Student: How does a binder grip a surface where greasy helical side chains lie among charged ones, without burying a polar group that has no partner? That is the problem posed by this YdcH family protein from Pelagibius.

The target is: MPQGVSPRRKTYPGSGVASRFRALLLTHRSLEEKLETELKRPLPDTATLRRLKRRKLTIKDELEAIQRLLEAMRTAGEGRQVVHAI

The starting nanobody is: QVQLQESGGGLVQAGGSLRLSCVASGRTLSNDVMVWFRQAPGKERKFVAAIVREYTVYAESVKGRFTISRDNAKNTVHLQMNSLKPEDTAVYYCHSRAAPGRAQYWGKGTQVTVSS

Modelled complex:
């Protein structure tokens, strides 16, 4: 509080959550491409693969959490079935 | 077997504050989507706020005035309600949603009455 620094963790209200979801989808795709490239090398770097796989799992967990949150919001607002993602 | 119990409701003057709590027994809430709904007499139940992990969403009518939070150590979800208006008068329900395809649970509700 002494320096008036912004909070370290973001909260994502409605429309901000949708934008975060899209950004995470792009990050997930980028990680898949990097994994594919590394796996095609003659001698793939094991440390690189571990880092990329770990990051990819973290992103997937976040995507799933956001999807569940948005489903809960949509179900309540209109009393209708949750619209599923692709 | 799984029970959600709301508390903290009551009568408050407009501009006042209340803090609702929802405590669970029979399951751990830490991985659930937790939701607050409200229902005014004669009206449909409406979404208020929800939380999962660090992500929160709010109905536009309460944004900036209400804050949802979770205390995993106490298996409890809170709704801090500030700058209360008569329009916020309703029964407030706690709702939990486990992973997709799993059970959903509802609390019995707690009355909030905001007088002018």
């Amino acid at each position: 509080m002494p320096q008036g620094v912004s909070p370290r963790r973001k909260t994502y209200p409605g429309s901000g959550v949708a934008s975060r979801f899209r950004a995470l989808l792009l990050t997930h795709r980028s990680l898949e491409e990097k994994l594919e490239t590394e796996l095609k090398r003659p001698l793939p770097d094991t440390a690189t693969l571990r880092r990329l796989k770990r990051r990819k799992l973290t992103i997937k967990d976040e995507l799933e959490a956001i999807q569940r949150l948005l489903e809960a919001m949509r179900t309540a607002g209109e009393g209708r079935q949750v619209v599923h993602a692709i | 077997q799984v029970q959600l119990q709301e508390s903290g409701g009551g009568l408050v003057q407009a501009g006042g504050s209340l803090r609702l709590s929802c405590v669970a027994s029979g399951r751990t809430l830490s991985n659930d989507v937790m939701v607050w709904f409200r229902q005014a007499p004669g009206k449909e139940r409406k979404f208020v706020a929800a939380i999962v992990r660090e992500y929160t969403v709010y109905a536009e009518s309460v944004k900036g005035r209400f804050t949802i939070s979770r205390d995993n150590a106490k298996n409890t979800v809170h709704l801090q309600m500030n700058s209360l208006k008569p329009e916020d008068t309703a029964v407030y329900y706690c709702h939990s949603r486990a992973a997709p395809g799993r059970a959903q649970y509802w609390g019995k509700g707690t009355q909030v009455t905001v007088s002018s």

Tutor: We can approach it by comparing each candidate with the baseline, the best design so far. All structures and binding outcomes here are computed, not measured. Substitutions are always in the binder, and numbering is sequential along each chain rather than by an antibody scheme.

Student: What does leucine in place of Arg53, in CDR2, do?

Tutor: It is predicted to bind worse. The pose shifts, but either side chain rests against target Ala65, so the contacts leave the loss unexplained.

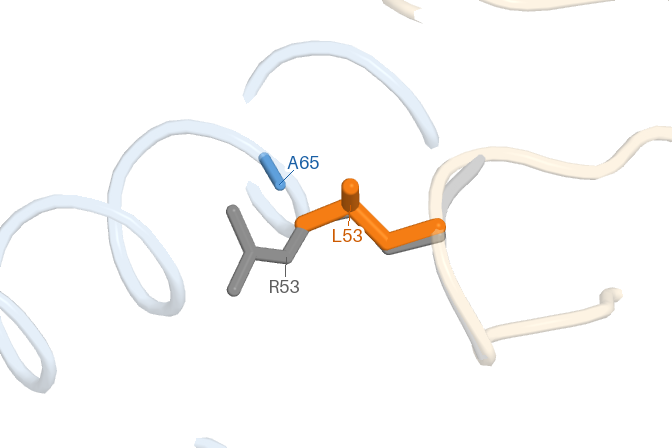
Leucine in place of Arg53 near target Ala65, with the old binder overlaid on the new pose (old side chain gray, new orange, target blue). In every panel, a dashed line is a polar contact in that particular model; the text counts only contacts that most of the models share.

Student: And tryptophan in place of Arg53, with isoleucine in place of Tyr55?

Tutor: Predicted affinity is lower. Trp53 reaches target Asp61 as well as Ala65, but Ile55 gives up the tyrosine's hydrogen bond to target Glu62 and meets target Tyr12 and Leu69 instead. Neither substitution can be blamed alone.

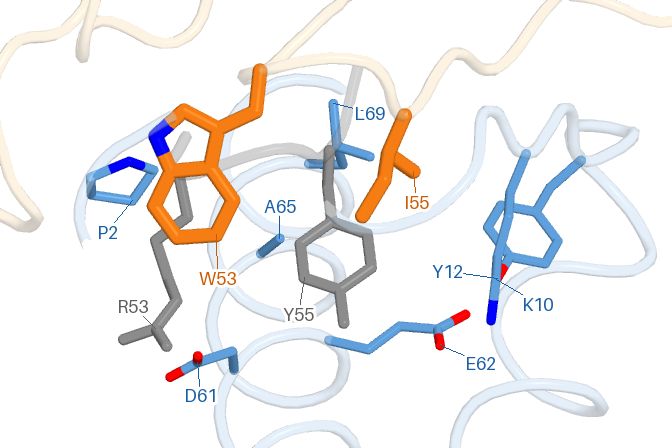
Tryptophan in place of Arg53 and isoleucine in place of Tyr55, near target Tyr12, Asp61, Glu62, Ala65 and Leu69.

Student: What about tryptophan in place of Ala98, in CDR3?

Tutor: Predicted affinity is essentially unchanged, so alanine stays. Ala98 only grazes target Arg68; Trp98 hydrogen-bonds to it through the backbone, which suggests the ring adds little.

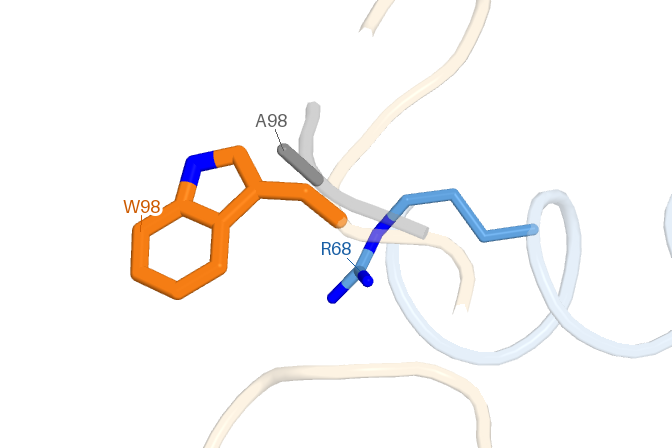
Tryptophan in place of Ala98, beside target Arg68.

Student: Phenylalanine in place of Tyr55, with aspartate in place of Arg97?

Tutor: This candidate is predicted to bind far worse, and has no reliable pose. It removes the hydroxyl available to target Glu62 and reverses a CDR3 charge beside target Ala72, but their effects cannot be separated.

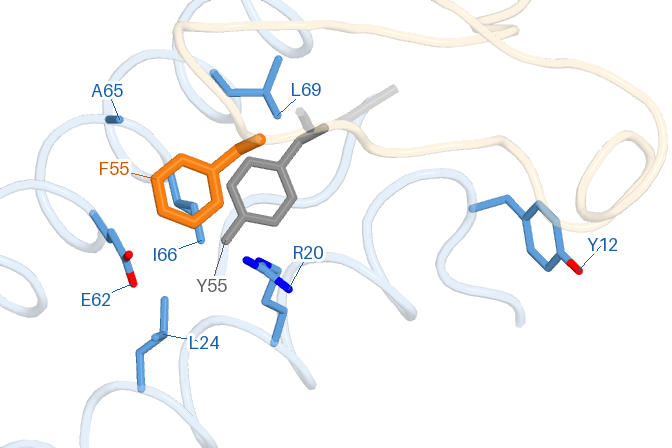
Phenylalanine in place of Tyr55, with target Tyr12, Arg20, Glu62 and Ile66.

Student: Valine in place of Ile51, with threonine in place of Val52?

Tutor: The modelled interface deteriorates sharply. In the baseline, Ile51 brushes target Leu69, and Val52 lies against target Ala65 and Leu69. The candidate's placement is too uncertain to explain the loss.

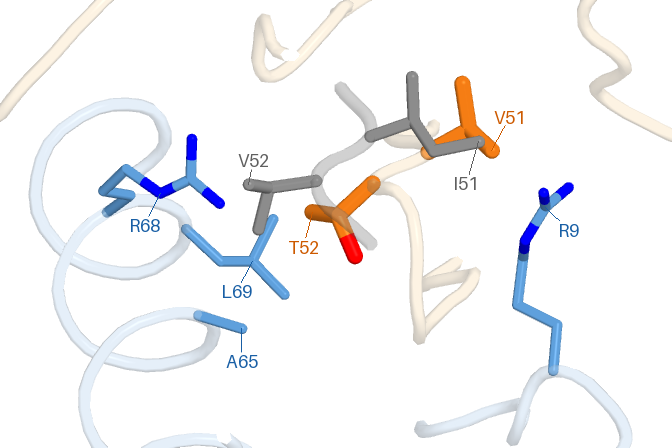
Valine in place of Ile51 and threonine in place of Val52, with target Arg9, Ala65, Arg68 and Leu69.

Student: How does leucine in place of Tyr55 fare?

Tutor: It is predicted to bind worse. Leucine touches target Lys10, Ala65, Ile66 and Leu69, but loses target Glu62 as the pose shifts. Hydrophobic contact alone apparently cannot replace the tyrosine's fit.

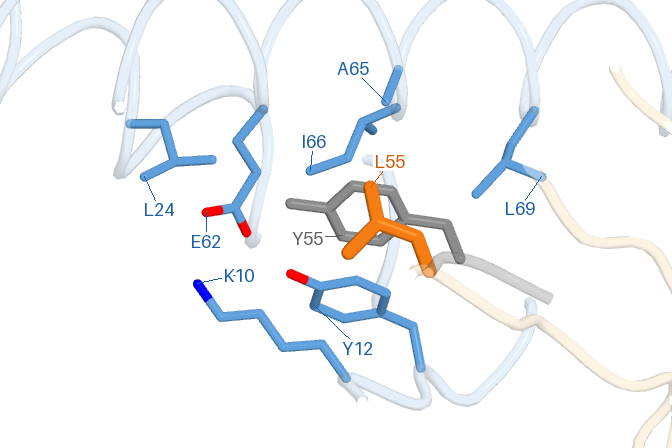
Leucine in place of Tyr55, among target Lys10, Glu62, Ala65, Ile66 and Leu69.

Student: Phenylalanine in place of Val33, in CDR1, with proline in place of Ala50?

Tutor: Predicted affinity is far lower, with no dependable pose. In the baseline, Val33 sits against target Arg68 and Leu69, and Ala50 skims that leucine. The ring might crowd the helix, or proline might distort the binder's backbone.

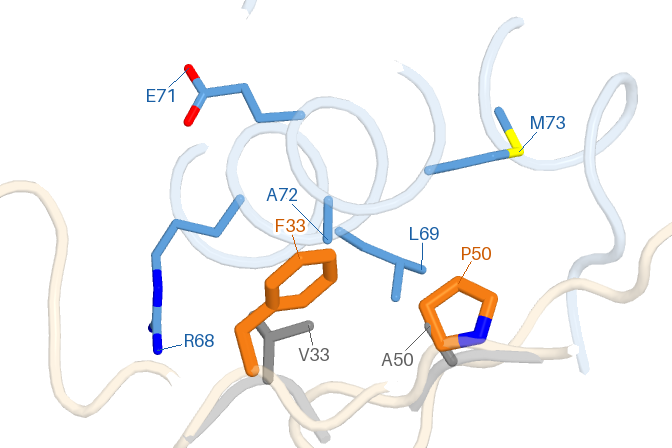
Phenylalanine in place of Val33 and proline in place of Ala50, overlaid on the earlier pose near target Arg68, Leu69 and Ala72.

Student: What about phenylalanine in place of Val57?

Tutor: The modelled interface improves, and this becomes the baseline. Valine touches target Leu69 and Met73, whereas the ring spans target Val17, Ile66 and Leu69. The pose shifts and binder Tyr55 loses its hydrogen bond to target Glu62, so better filling of this hydrophobic patch plausibly outweighs that cost.

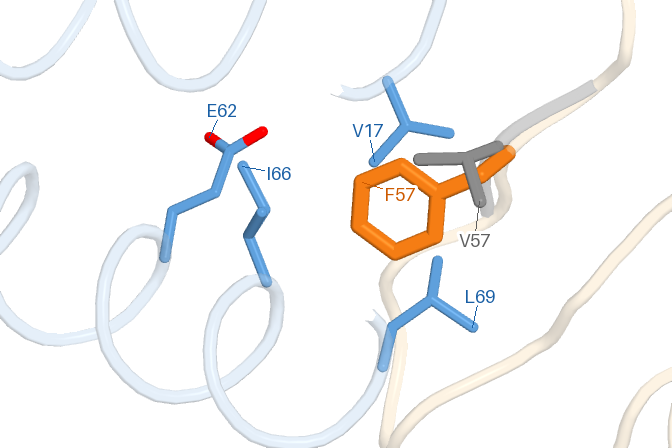
Phenylalanine in place of Val57 near target Val17, Glu62, Ile66 and Leu69, with the old binder overlaid on the new pose.

Student: Leucine in place of Phe57, with arginine in place of Tyr105?

Tutor: The pair is predicted to bind worse. The binder adopts a different pose, with Leu57 against target Gly14, Leu69, Leu70 and Met73. Binder position 105 has no lasting contact either way, which points to the missing Phe57 ring without proving it responsible.

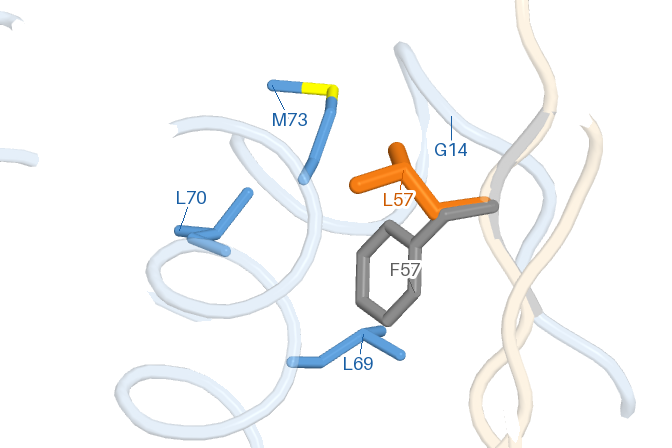
Leucine in place of Phe57 near target Gly14, Leu69, Leu70 and Met73, with the old binder overlaid on the new pose.

Student: Threonine in place of Val52, with leucine in place of Arg53?

Tutor: Predicted affinity is higher, and both join the baseline. Thr52 keeps contact with target Ala65 and adds a hydrogen bond to target Glu62, as do the backbones of binder Leu53 and Glu54. Removing Arg53 sacrifices a salt bridge to target Asp61, but also takes a positive charge away from target Arg68. Both substitutions appear in earlier losing candidates, so their value seems to depend on each other or on their surroundings, including Phe57.

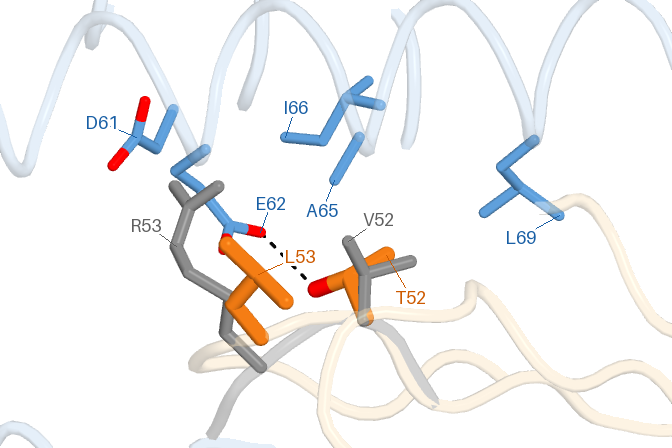
Threonine in place of Val52 and leucine in place of Arg53 near target Asp61, Glu62 and Ala65, with the old binder overlaid on the new pose.

Student: Glutamate in place of Thr56, with lysine in place of Arg97?

Tutor: The modelled interface deteriorates. Glu56 preserves backbone pairing with target Lys10 and Tyr12, but loses threonine's side-chain bond to that lysine's backbone. Lys97, though still positive, lacks arginine's salt bridge to target Glu71 and hydrogen bond to target Thr75. Either change could matter.

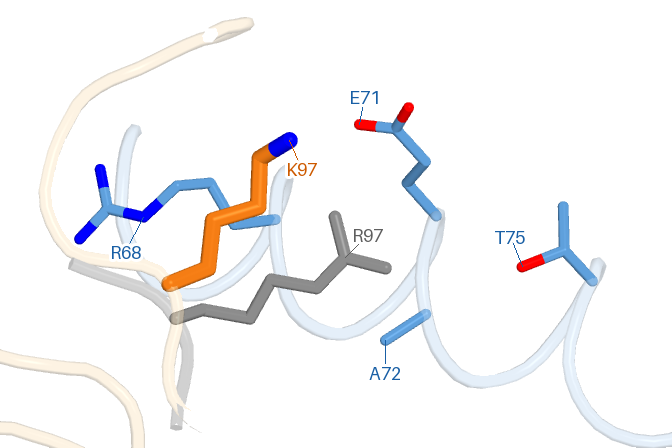
Lysine in place of Arg97, with target Arg68, Glu71, Ala72 and Thr75.

Student: Valine in place of Thr52, with glycine in place of Arg102?

Tutor: This is predicted to bind far worse, and no trustworthy pose emerges. It deletes both the hydroxyl that bonds to target Glu62 and the CDR3 charge that pairs with target Glu71, possibly leaving those acids without partners.

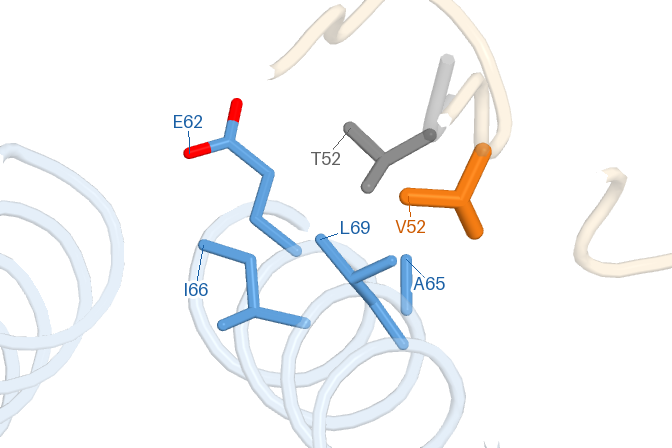
Valine in place of Thr52, with target Glu62, Ala65, Ile66 and Leu69.

Student: Asparagine in place of Phe57, with tyrosine in place of Arg102?

Tutor: Predicted affinity is lower. Phe57 nestles among target Tyr12, Val17, Arg20, Ile66 and Leu69, of which the small, polar asparagine retains only Val17. Tyr102 also forfeits the salt bridge to target Glu71, so the cost may be shared.

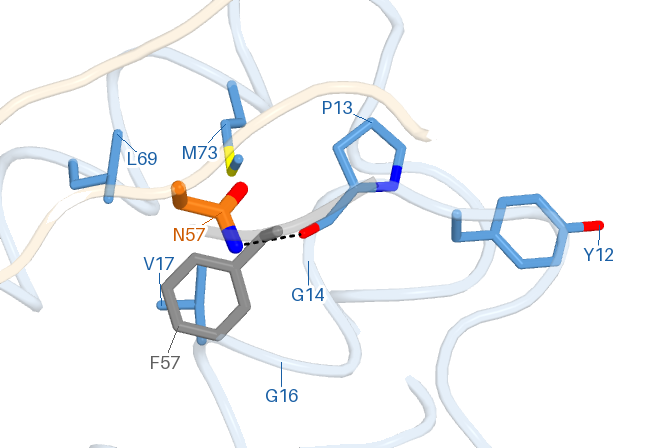
Asparagine in place of Phe57, with target Tyr12, Val17 and Leu69.

Student: What does tyrosine in place of Thr56 do?

Tutor: It is predicted to bind worse. Backbone pairing survives, and tyrosine adds a hydrogen bond to target Arg9. However, threonine's side-chain bond to the backbone of target Lys10 disappears, as does binder Arg97's bond to target Thr75. A short side chain with a hydroxyl may suit this strand edge better.

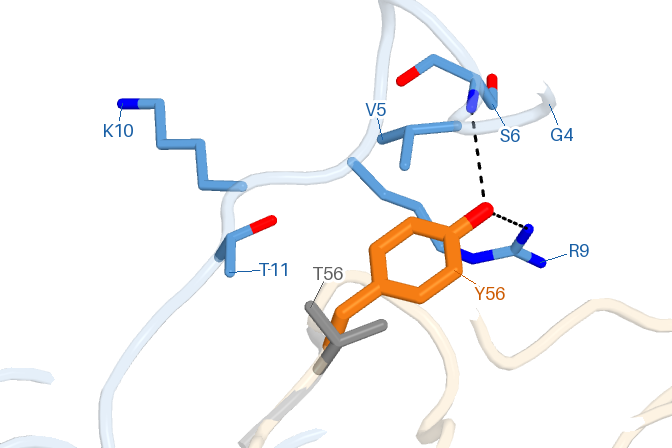
Tyrosine in place of Thr56, beside target Arg9, Lys10 and Thr11.

Student: Valine in place of Thr52, with glycine in place of Tyr55?

Tutor: The modelled interface deteriorates greatly. Val52 touches target Ala65, Ile66 and Leu69, but binder positions 52 to 54 lose their hydrogen bonds to target Glu62. Glycine also abandons the tyrosine's packing against target Tyr12, Arg20 and Glu62. Together they seem to undo CDR2's hold around that glutamate.

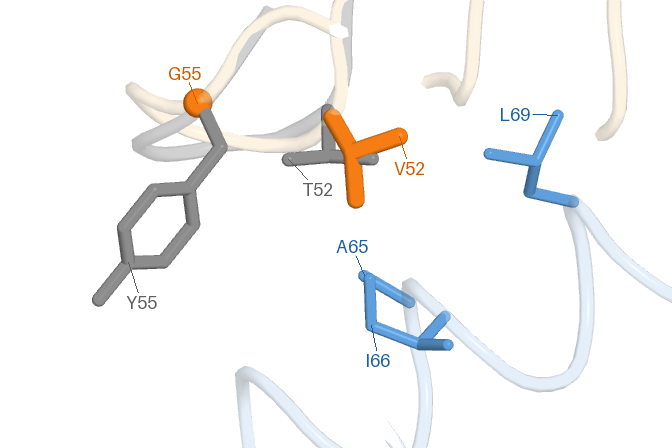
Valine in place of Thr52 and glycine in place of Tyr55 near target Ala65, Ile66 and Leu69, with the old binder overlaid on the new pose.

Student: Tryptophan in place of Tyr58, with isoleucine in place of Arg97?

Tutor: This candidate is predicted to bind better and becomes the baseline. Trp58 keeps backbone pairing with target Tyr12 and Gly14, lies against target Tyr12 and Pro13, and adds hydrogen bonds to target Thr11 and the Tyr12 backbone. Ile97 gives up target Glu71 and Thr75 but still covers Arg68 and Ala72. Binder Glu44 also gains a salt bridge to target Arg80. A closer fit along the strand may explain the gain, though neither substitution is isolated.

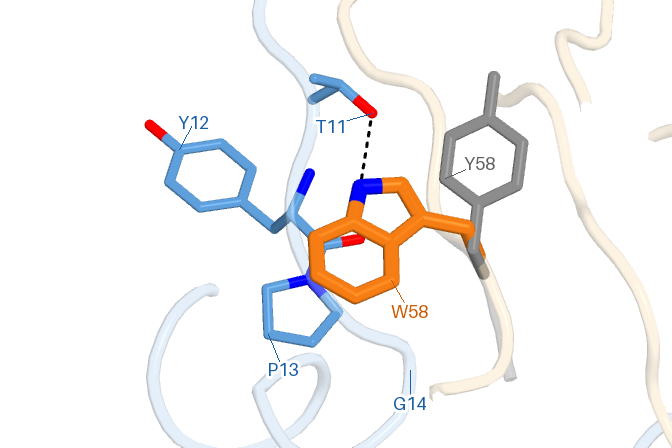
Tryptophan in place of Tyr58, along target Thr11, Tyr12, Pro13 and Gly14.

Student: Tyrosine in place of Trp58, with proline in place of Ala98?

Tutor: Predicted affinity is lower. Tyr58 has no stable hold on the target strand here. Pro98 gains a backbone hydrogen bond to target Arg68, but binder Asn31 and Val33 lose that arginine, so either region could be responsible.

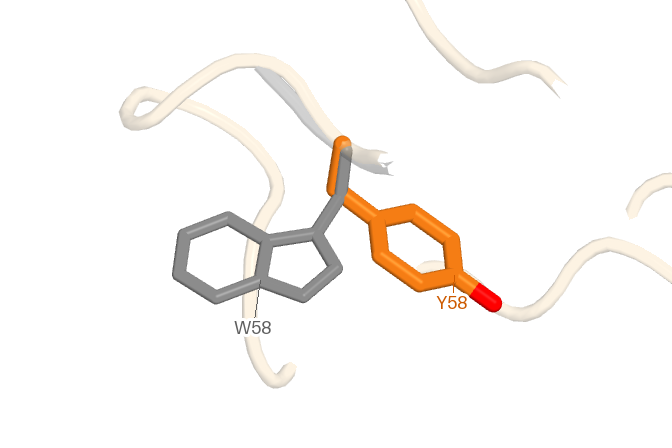
Tyrosine in place of Trp58, with the old binder overlaid on the new pose and no target residue near enough to draw.

Student: Tryptophan in place of both Tyr55 and Ala99?

Tutor: That is predicted to bind far worse. Trp55 keeps most of the tyrosine's neighbours but loses target Glu62, while binder position 99 touches target Arg68 as before. These modest contact changes do not explain so large a drop.

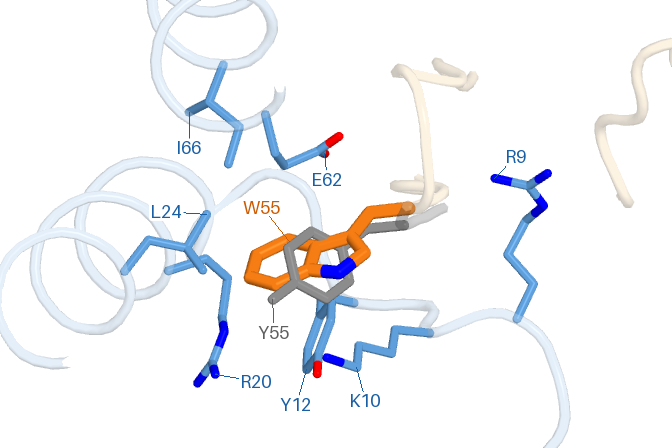
Tryptophan in place of Tyr55, among target Lys10, Tyr12, Arg20, Leu24, Glu62 and Ile66.

Student: Arginine in place of Leu53, with serine in place of Ala98?

Tutor: Predicted affinity is much lower. Arg53 moves onto target Thr58, losing leucine's contacts with target Asp61 and Ala65 and its backbone bond to target Glu62. Ser98 makes no persistent contact, and binder Asn31 and Val33 let go of target Arg68. The shifted pose seems to disturb both CDR1 and CDR2.

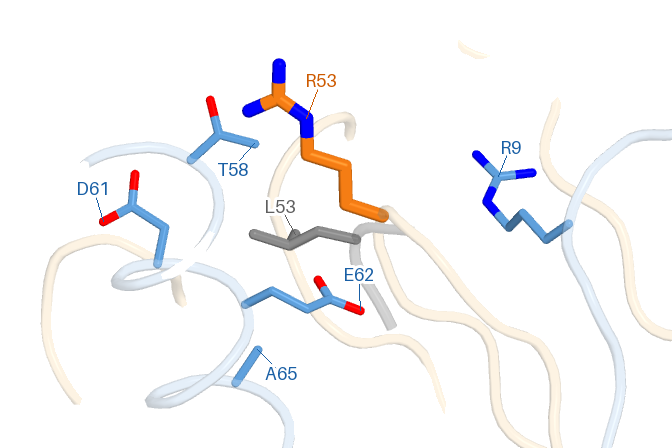
Arginine in place of Leu53, with target Arg9, Thr58, Asp61, Glu62 and Ala65.

Student: Which design comes out best overall?

Tutor: The one carrying Thr52, Leu53, Phe57, Trp58 and Ile97. It is predicted to bind far better than the starting nanobody, with a confidently modelled interface.

Its sequence is: QVQLQESGGGLVQAGGSLRLSCVASGRTLSNDVMVWFRQAPGKERKFVAAITLEYTFWAESVKGRFTISRDNAKNTVHLQMNSLKPEDTAVYYCHSIAAPGRAQYWGKGTQVTVSS

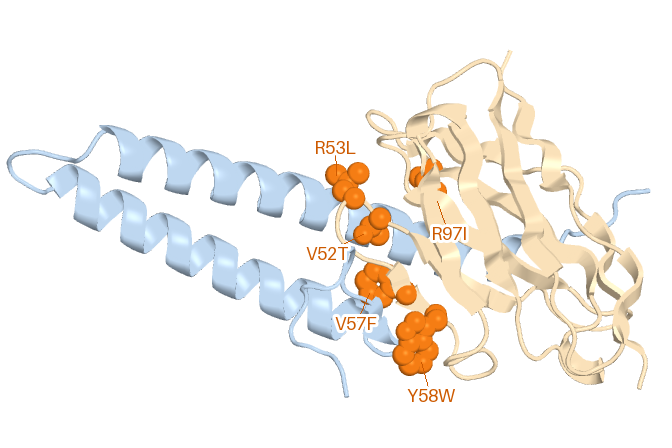
The whole final complex, with the target pale blue, the binder pale orange and side chains that differ from the start as orange spheres.

Student: So what does this target want from a binder?

Tutor: The predictions favor a CDR2 that engages both the target's helix and its strand. At the helix, they favor a small hydroxyl-bearing residue at 52 for target Glu62, together with leucine at 53 over target Asp61 and Ala65. Tyrosine suits 55, where every candidate with a replacement fares worse. Phenylalanine at 57, against target Val17 and Leu69, is the only gain traced to a single substitution. At the strand, they favor threonine at 56 and tryptophan at 58, whose backbones pair with target Lys10, Tyr12 and Gly14.

Around this core, binder Asn31, Val33, Ile97 and Arg102 gather at target Arg68, with Arg102 also pairing with target Glu64, while framework residues cover target Met73, Ala76 and Arg80. The predictions disfavor candidates that shrink position 57, enlarge 56, strip Arg102 of its charge, or restore valine at 52 or arginine at 53 once the bonds to target Glu62 are in place. Most of that evidence comes from paired substitutions, so it applies best to this combination of neighbours.